A tyrosine on a β-strand lies at the centre of this site on a THUMP domain-containing protein from Methanobacterium, with binder side chains gathered around its ring. The binder is a 63-residue miniprotein. All structures here are computed, and every gain or loss in binding is a prediction rather than a measurement.

The target sequence is: MRSKDLLNRDIAILMVKFRGRIEENGLENVKPEVLGEEEIEKIFNYLGIWFYIMQSEYFDTVTVEMDTDPAKAIDELRKTPTVAIKRAIPLDSIVSAPPEMIISDIQKLVQAKVSKNESFTVKCKLRKNGYNFNGKENLKTADLLSKKIVNTLCRELGLEHDDHDSDWIVQIEELGDFTGIAVCRPENIFN

The starting binder sequence is: MYPNAFLVIFEVFVELFKKYGGTDDPDSPEDQKVKKELNEKYAKKGIKLGPKFYDFLIKELNK

Folding the sequences together gives this model.
């Protein structure tokens, strides 16, 4: 097998964030990341697909790589009773760079997926900045990055920005030394 | 490990497959040894390989 053929393989990535605590009676002392990983395994084993689960720098966040359409995994997640999973987002890529350095990667993904007559919004989740919630400057940093991304996409691609009812969500997830990028329809995010 | 985690895992699989003389039969002693060592290596890195992943790696090797 040549590495070139492997690079053409369509591998789906799902970012899964666990709840801070499990509210079900009898499960109060169970770590959400332990039960949540088991819930992921049940779902993906039921789908009968290959997958692997990768720990992130954050104990409450994993990525799952798989050989299926992420929308199918999200649909199954919605049907399956789970108690430990807070959010699941289909990522288009993960980049070894901080969020402020990836705007060109975001632009390429948006250009490939979003039509000229469609609207978008940007959501940035920066955990390092959020963890230092001593001051408003941390929120300001995420807002500044979001505005910079919005301005770049509007200027370079001519797209309509709409924070109220957009066709697409451009989701930026900081995962330590890596940044996850999702350009997805709102209905493809599990909450 | 990001990005291209699959490519890196596959390259390690190929090395182990050659080392132990894998046979394309996932139930063989040789392939079980490859599977076990692969799973253990990536468990140390915080990566849990699903039960159908080895069968897929063999498919990719034979493409």
């Amino acid at each position: 097998m040549r590495s070139k053929d492997l690079l053409n393989r369509d591998i789906a990535i799902l970012m899964v964030k666990f709840r801070g605590r499990i509210e079900e009676n009898g499960l109060e002392n169970v770590k959400p990341e332990v039960l949540g990983e088991e819930e992921i395994e049940k779902i993906f084993n039921y789908l009968g697909i290959w997958f692997y689960i990768m720990q992130s720098e954050y104990f409450d966040t994993v990525t799952v790589e798989m050989d299926t359409d992420p929308a199918k995994a999200i649909d199954e997640l919605r049907k399956t009773p789970t108690v430990a999973i807070k959010r699941a987002i289909p990522l288009d890529s993960i980049v070894s760079a901080p969020p402020e350095m990836i705007i060109s990667d975001i632009q390429k993904l948006v250009q490939a997926k979003v039509s000229k007559n469609e609207s978008f919004t940007v959501k940035c989740k920066l955990r390092k900045n959020g963890y230092n919630f001593n001051g408003k400057e941390n929120l300001k940093t995420a807002d500044l990055l979001s505005k910079k991304i919005v301005n770049t996409l509007c200027r370079e691609l001519g797209l309509e920005h709409d924070d109220h009812d957009s066709d697409w969500i451009v989701q930026i997830e900081e995962l330590g030394d890596f940044t996850g990028i999702a350009v997805c329809r709102p209905e493809n995010i599990f909450n | 490990m990001y990005p291209n985690a699959f490519l890196v895992i596959f390259e390690v699989f190929v090395e182990l497959f050659k080392k132990y003389g894998g046979t394309d039969d996932p139930d063989s002693p040789e392939d079980q040894k490859v599977k076990k060592e692969l799973n253990e290596k990536y468990a140390k890195k915080g990566i849990k390989l699903g039960p159908k992943f080895y069968d897929f790696l063999i498919k990719e090797l034979n493409k």

That tyrosine, the target's Tyr52, meets Ala5, Phe6 and Ile9 of the binder's first helix, Ile47 and Leu49 of its strand, and Phe53 of its third helix. Alongside, the binder's backbone from Gly46 to Gly50 hydrogen-bonds to the target's backbone at Gln55, Ile53 and Phe51. The two binder helices also cover a patch formed by target Leu6, Arg9, Ile11 and Trp50. Each mutant is made from, and compared with, the baseline, meaning the best design so far.

With P3L, predicted affinity falls. Pro3 sits in the binder's opening loop and has no lasting contact with the target, yet the leucine mutant cannot be placed reliably on the site. Proline restricts the backbone, so it may help to organize the approach to the first helix, although the contacts themselves offer no explanation.

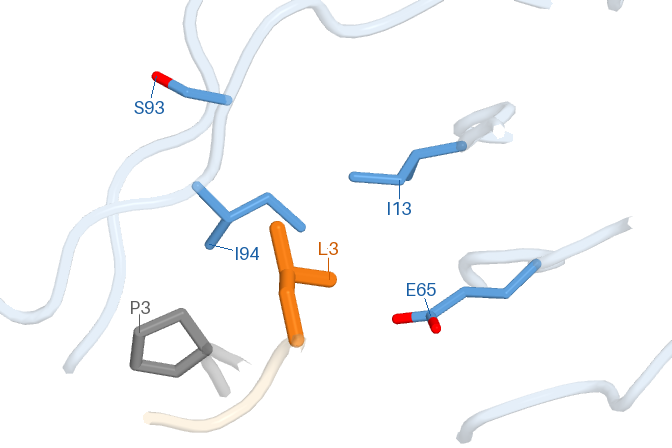
P3L is shown near target Ile13, Glu65 and Ile94, with the old side chain in gray, the new one in orange and target residues in blue. Here and below, any dashes link polar atoms that lie close in one sampled model; the text follows the consensus of the predictions, so the two can differ.

F10Y makes the binder far less likely to bind, by the model. Phe10, in the first helix, rests against target Met1 and Leu6, and the mutant has no well-defined binding mode. Tyrosine adds only a hydroxyl, which suggests that this nonpolar spot lacks either the room or a hydrogen-bond partner for it.

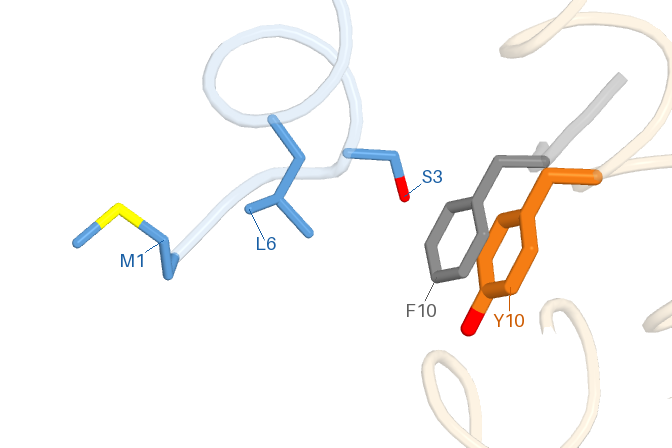
F10Y is shown beside target Met1, Ser3 and Leu6.

The predicted effect of Y2F with A5S is negative. Binder Tyr2 lies against target Met54, Ile94 and Phe178 and hydrogen-bonds to Thr63, while Ala5 fits against target Tyr52 and Met54. One mutation removes a bonding hydroxyl and the other introduces a hydroxyl among hydrophobic groups. The resulting complex is uncertain, and either change could be responsible.

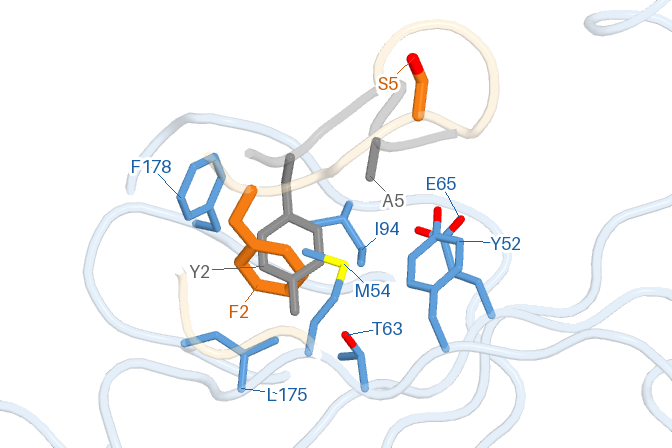
Y2F and A5S are shown with target Tyr52, Met54, Thr63, Ile94 and Phe178.

K63L lowers predicted affinity. The binder's terminal Lys63 lies close to target Arg9, so removing its positive charge might be expected to relieve a repulsion. Instead, the model no longer settles on an arrangement of the two proteins. The starting contacts do not account for this loss.

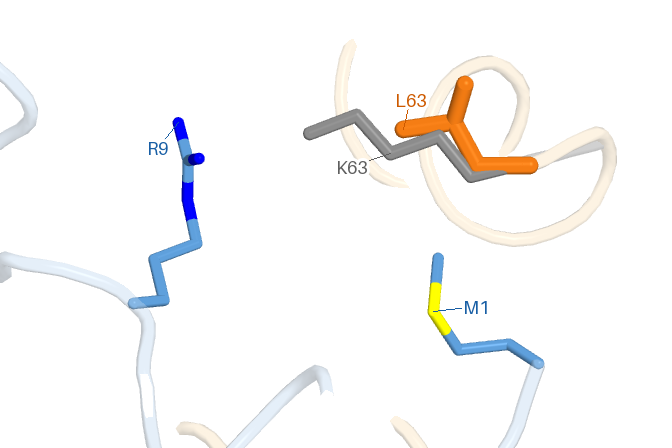
K63L is overlaid on the earlier design's pose, near target Met1 and Arg9.

Predicted affinity falls sharply with F56M. From the third helix, Phe56 presses against target Arg9 and Trp50, both of which have flat groups that pair well with an aromatic ring. Methionine is hydrophobic too, but narrower and more flexible, and the mutant finds no dependable fit. The broad face of the ring is probably what matters.

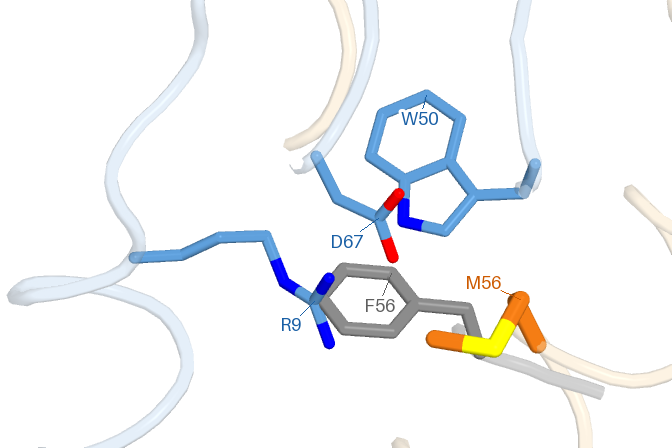
F56M is shown with target Arg9, Trp50 and Asp67.

Y2E and F53I together leave predicted affinity about where it was. Glu2 only grazes target Met54 and Phe178, giving up the tyrosine's packing and hydrogen bond, but binder Pro3 now meets target Ile94 and Phe178 and may compensate. Ile53 retains the phenylalanine's contacts with target Trp50 and Tyr52. Both positions appear to have some latitude, though neither mutation is kept.

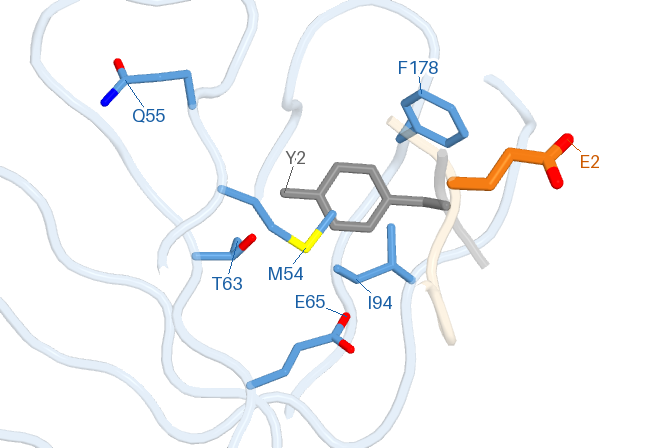
Y2E is shown with target Met54, Thr63, Ile94 and Phe178.

For K52E with L61E, the predicted effect is strongly negative, and no convincing complex emerges. Both sit in the third helix, where Lys52 lies along target Gly48, Ile49 and Trp50 and Leu61 makes no regular target contact. Reversing the charge at 52 could disturb the fit against that loop, and a charge at 61 could unsettle the binder itself. The pair does not separate these possibilities.

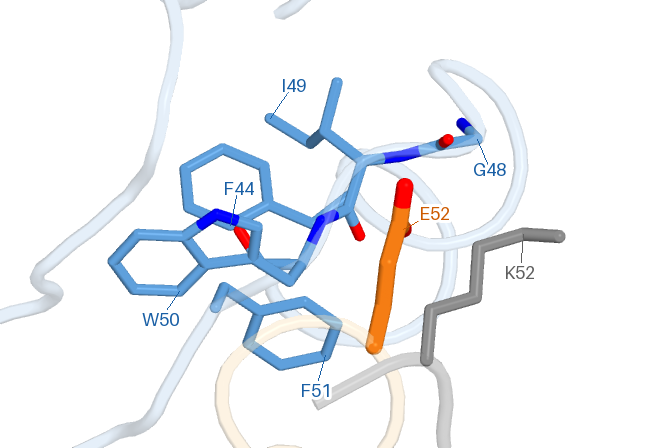
K52E is overlaid on the earlier design's pose, beside target Gly48, Ile49 and Trp50.

With L61V, predicted affinity rises greatly, and this mutant becomes the baseline. Neither leucine nor valine at this third-helix position holds a steady contact with the target, so direct contacts do not explain the gain. The smaller hydrophobic side chain may change how the end of the helix settles against the rest of the binder.

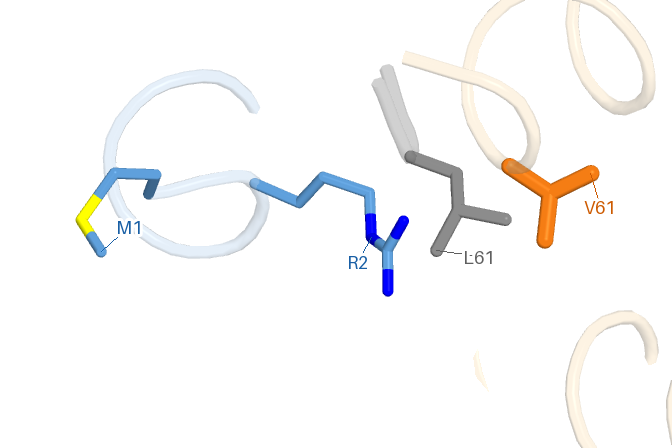
L61V is shown with target Met1 and Arg2.

F6L makes the binder more likely to bind, by the model, and joins L61V in the baseline. In the first helix, Phe6 touches target Leu6, Arg9, Ile11, Trp50 and Tyr52. The new leucine keeps the packing with target Leu6, Ile11 and Trp50 and the backbone hydrogen bond to Tyr52. Elsewhere, binder Phe56 gains target Leu6, while binder Ile47 loses Tyr52. A less bulky residue may let its neighbours close around the patch more comfortably.

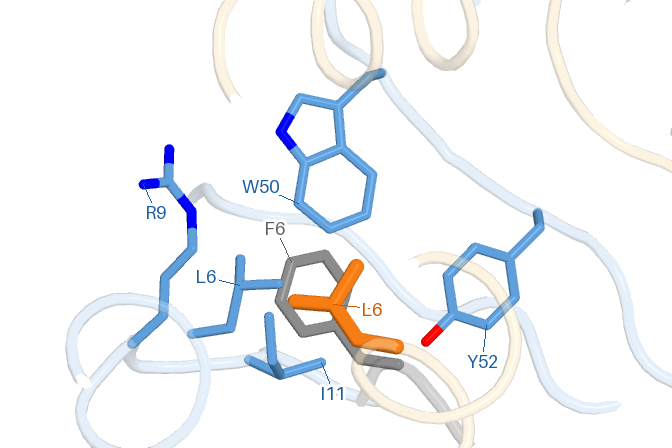
F6L is shown among target Leu6, Arg9, Ile11, Trp50 and Tyr52.

E11W has a large negative predicted effect. Glu11, in the first helix, has no persistent partner on the target, so no lost contact explains why the mutant's placement becomes unreliable. A bulky indole might crowd the target's N-terminal region, or the glutamate might help to stabilize the binder's own fold.

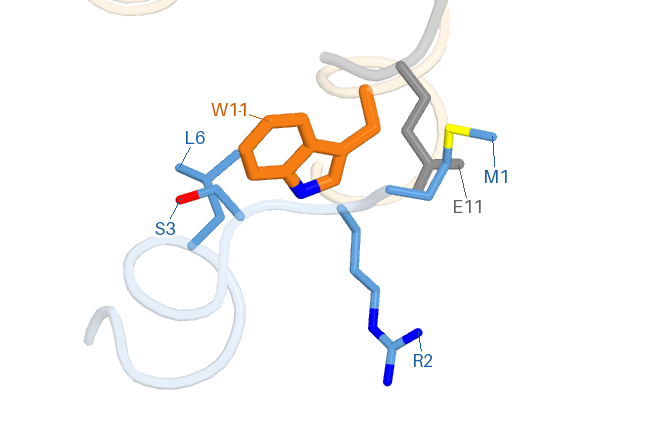
E11W is overlaid on the earlier design's pose, near target Met1, Arg2, Ser3 and Leu6.

The L6V mutant is much less likely to bind, by the model. Valine still meets target Leu6, Ile11 and Trp50, keeps the backbone hydrogen bond and even adds packing against Tyr52. Binder Ile47 also regains Tyr52, while binder Glu60 loses target Leu6. These modest shifts hardly explain so large a drop. Valine, shorter and branched next to the backbone, may fill the space less well and suit the helix less than leucine or phenylalanine.

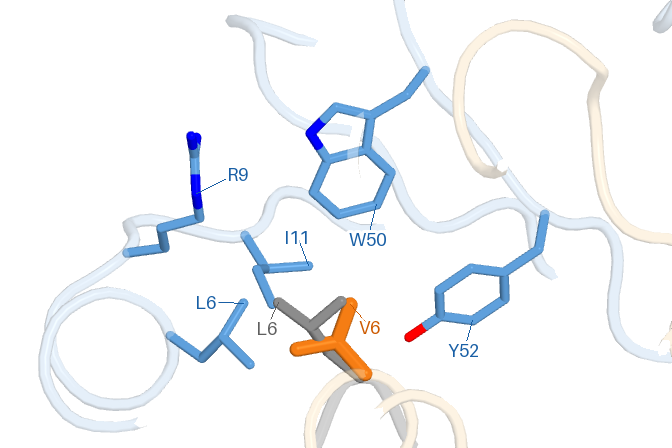
L6V is shown among target Leu6, Ile11, Trp50 and Tyr52.

F53M makes little difference to predicted affinity and is not adopted. Methionine preserves this third-helix position's contacts with target Trp50 and Tyr52 and also reaches Phe51. Binder Asn4 picks up target Leu7 and binder Ile47 picks up Tyr52, but Tyr2 loses its hydrogen bond to target Thr63, and Lys63 approaches the like charge of target Arg9. The gains and losses may roughly cancel.

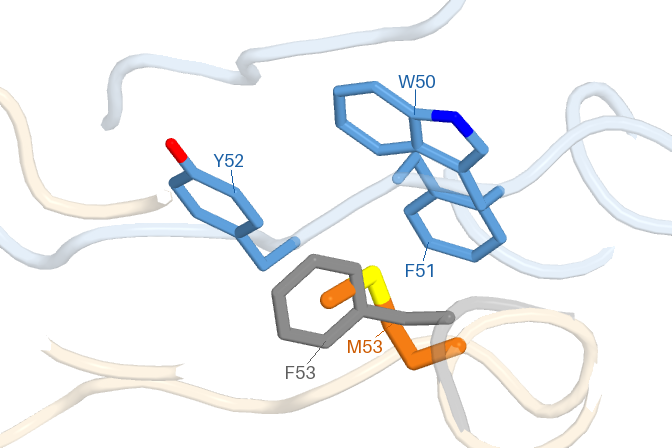
F53M is shown against target Trp50, Phe51 and Tyr52.

When K48M is combined with F56M, predicted affinity falls steeply and the docking becomes uncertain. Lys48, on the binder's strand, forms a salt bridge with target Glu41 that methionine cannot make. Binder Phe56 covers target Leu6, Arg9 and Trp50. Because F56M alone is very damaging in the starting design, this pair cannot show how much the salt bridge is worth.

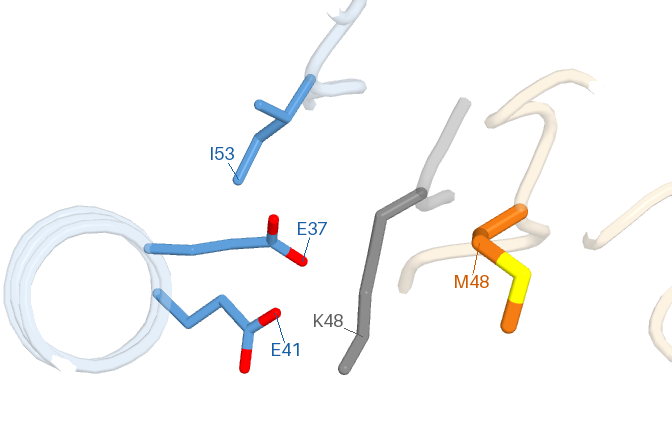
K48M is overlaid on the earlier design's pose, with target Glu37, Glu41 and Ile53.

By the model, G50W makes binding far less likely. Gly50, in the loop just after the binder's strand, shares a backbone hydrogen bond with target Phe51, and the tryptophan mutant yields no trustworthy complex. Glycine permits close approach and unusual backbone angles, and a large side chain plausibly interferes with both.

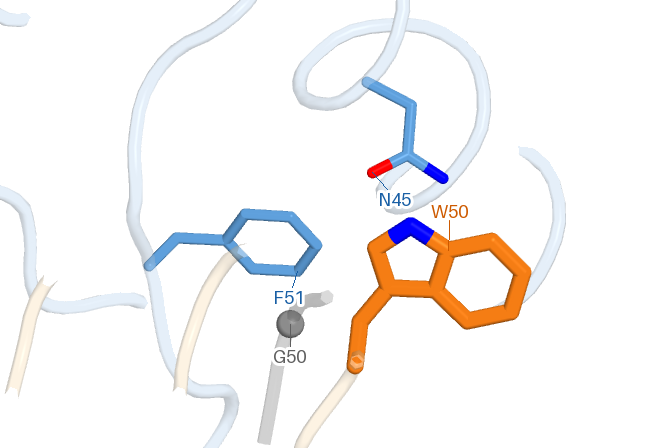
G50W is overlaid on the earlier design's pose, beside target Asn45 and Phe51.

The predicted effect of Y42M with F53M is positive, and both mutations enter the baseline. Position 42, in the second helix, has no stable target contact before or after. Met53 again adds target Phe51 to Trp50 and Tyr52. Binder Asn4 gains target Leu7, and binder Leu6 and Ile47 gain packing against Tyr52, while Ile47 leaves target Met54 and Leu49 draws back from Tyr52. Since F53M alone is neutral on the same baseline, Y42M appears to make the difference, perhaps through the binder's internal packing. Whether it needs Met53 is untested.

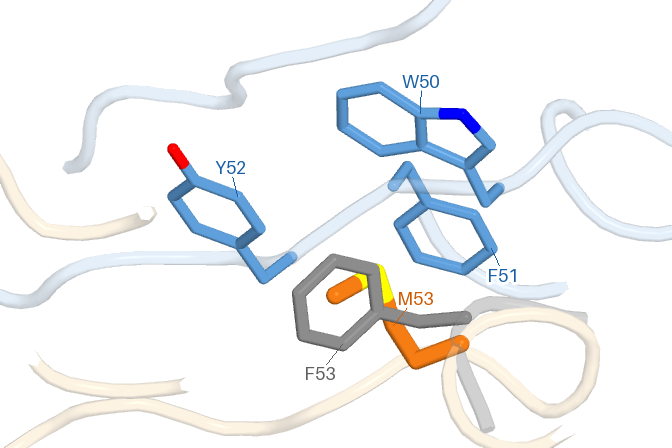
F53M is shown with target Trp50, Phe51 and Tyr52.

Predicted affinity holds roughly steady with Y2L, and the baseline keeps its tyrosine. In the opening loop, Tyr2 spans target Met54, Ile94 and Phe178, whereas leucine merely brushes Met54. As with the earlier mutant carrying Glu2, visible packing is lost at little cost, which suggests that this position contributes less than its contacts imply.

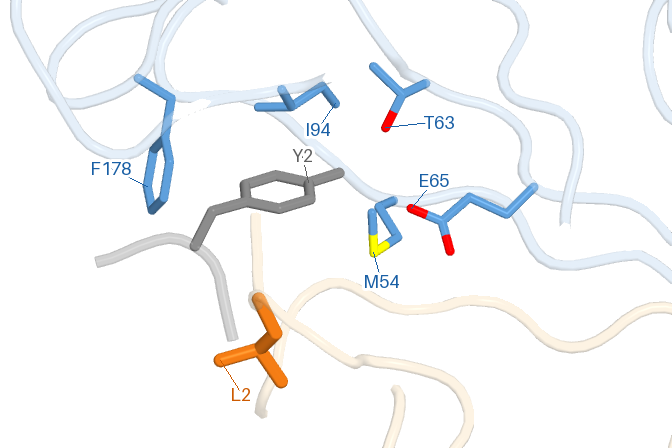
Y2L is shown with target Met54, Thr63, Ile94 and Phe178.

L49K brings a large fall in predicted affinity. On the binder's strand, both the old leucine and the new lysine make only glancing contact with target Phe51 and Tyr52, but binder Met53 loses its packing against Phe51. Leu49 may support the hydrophobic cluster behind the interface, where a charged group would be costly to bury.

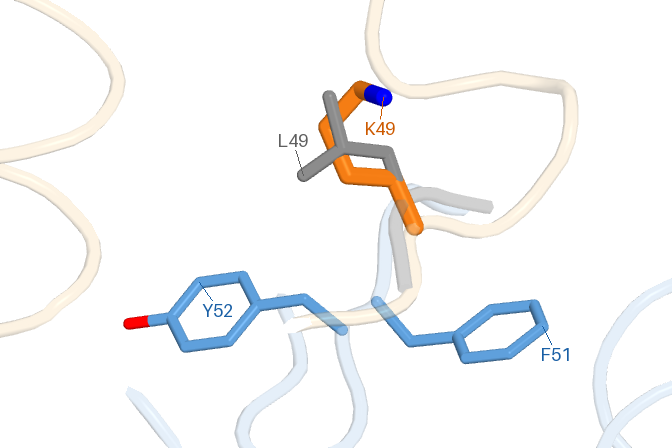
L49K is shown beside target Phe51 and Tyr52.

The best design overall carries F6L, Y42M, F53M and L61V. By the model it is far more likely to bind than the start, and its interface is predicted with confidence.

Its sequence is: MYPNALLVIFEVFVELFKKYGGTDDPDSPEDQKVKKELNEKMAKKGIKLGPKMYDFLIKEVNK

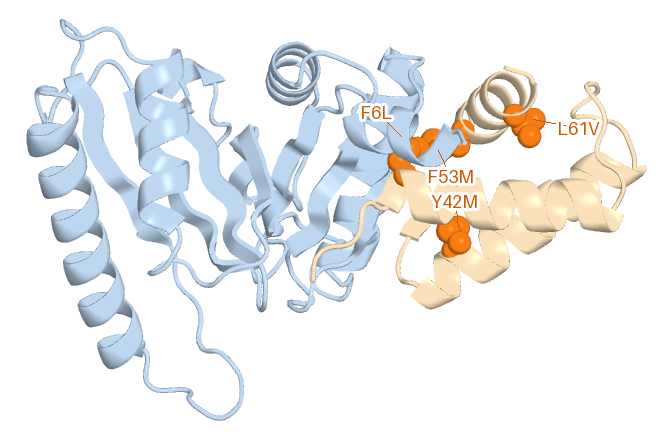
The final complex is shown with the target in pale blue, the binder in pale orange and the side chains that differ from the start as orange spheres.

For this target, the predictions favor a binder that pairs its backbone with the strand from Phe51 to Gln55 and surrounds Trp50 and Tyr52 with nonpolar side chains. Along the binder's pairing segment, that means glycine at 50 and a hydrophobic residue at 49. In its helices, the preferences are leucine at 6, ahead of phenylalanine and well ahead of valine, and phenylalanine at both 10 and 56. Position 53 accepts several hydrophobic shapes, and position 2 is tolerant. The best design also retains Ala5 against target Tyr52 and Met54, Lys48 opposite target Glu37 and Glu41, and Lys52 along the target's Trp50 loop, though none of these is tested alone.

Away from direct contact, the predictions favor valine at binder position 61 and, alongside Met53, methionine at 42. They disfavor a hydroxyl on the ring at 10, loss of the ring at 56, lysine at 49, tryptophan at 11 or 50, and leucine in place of Pro3 or Lys63.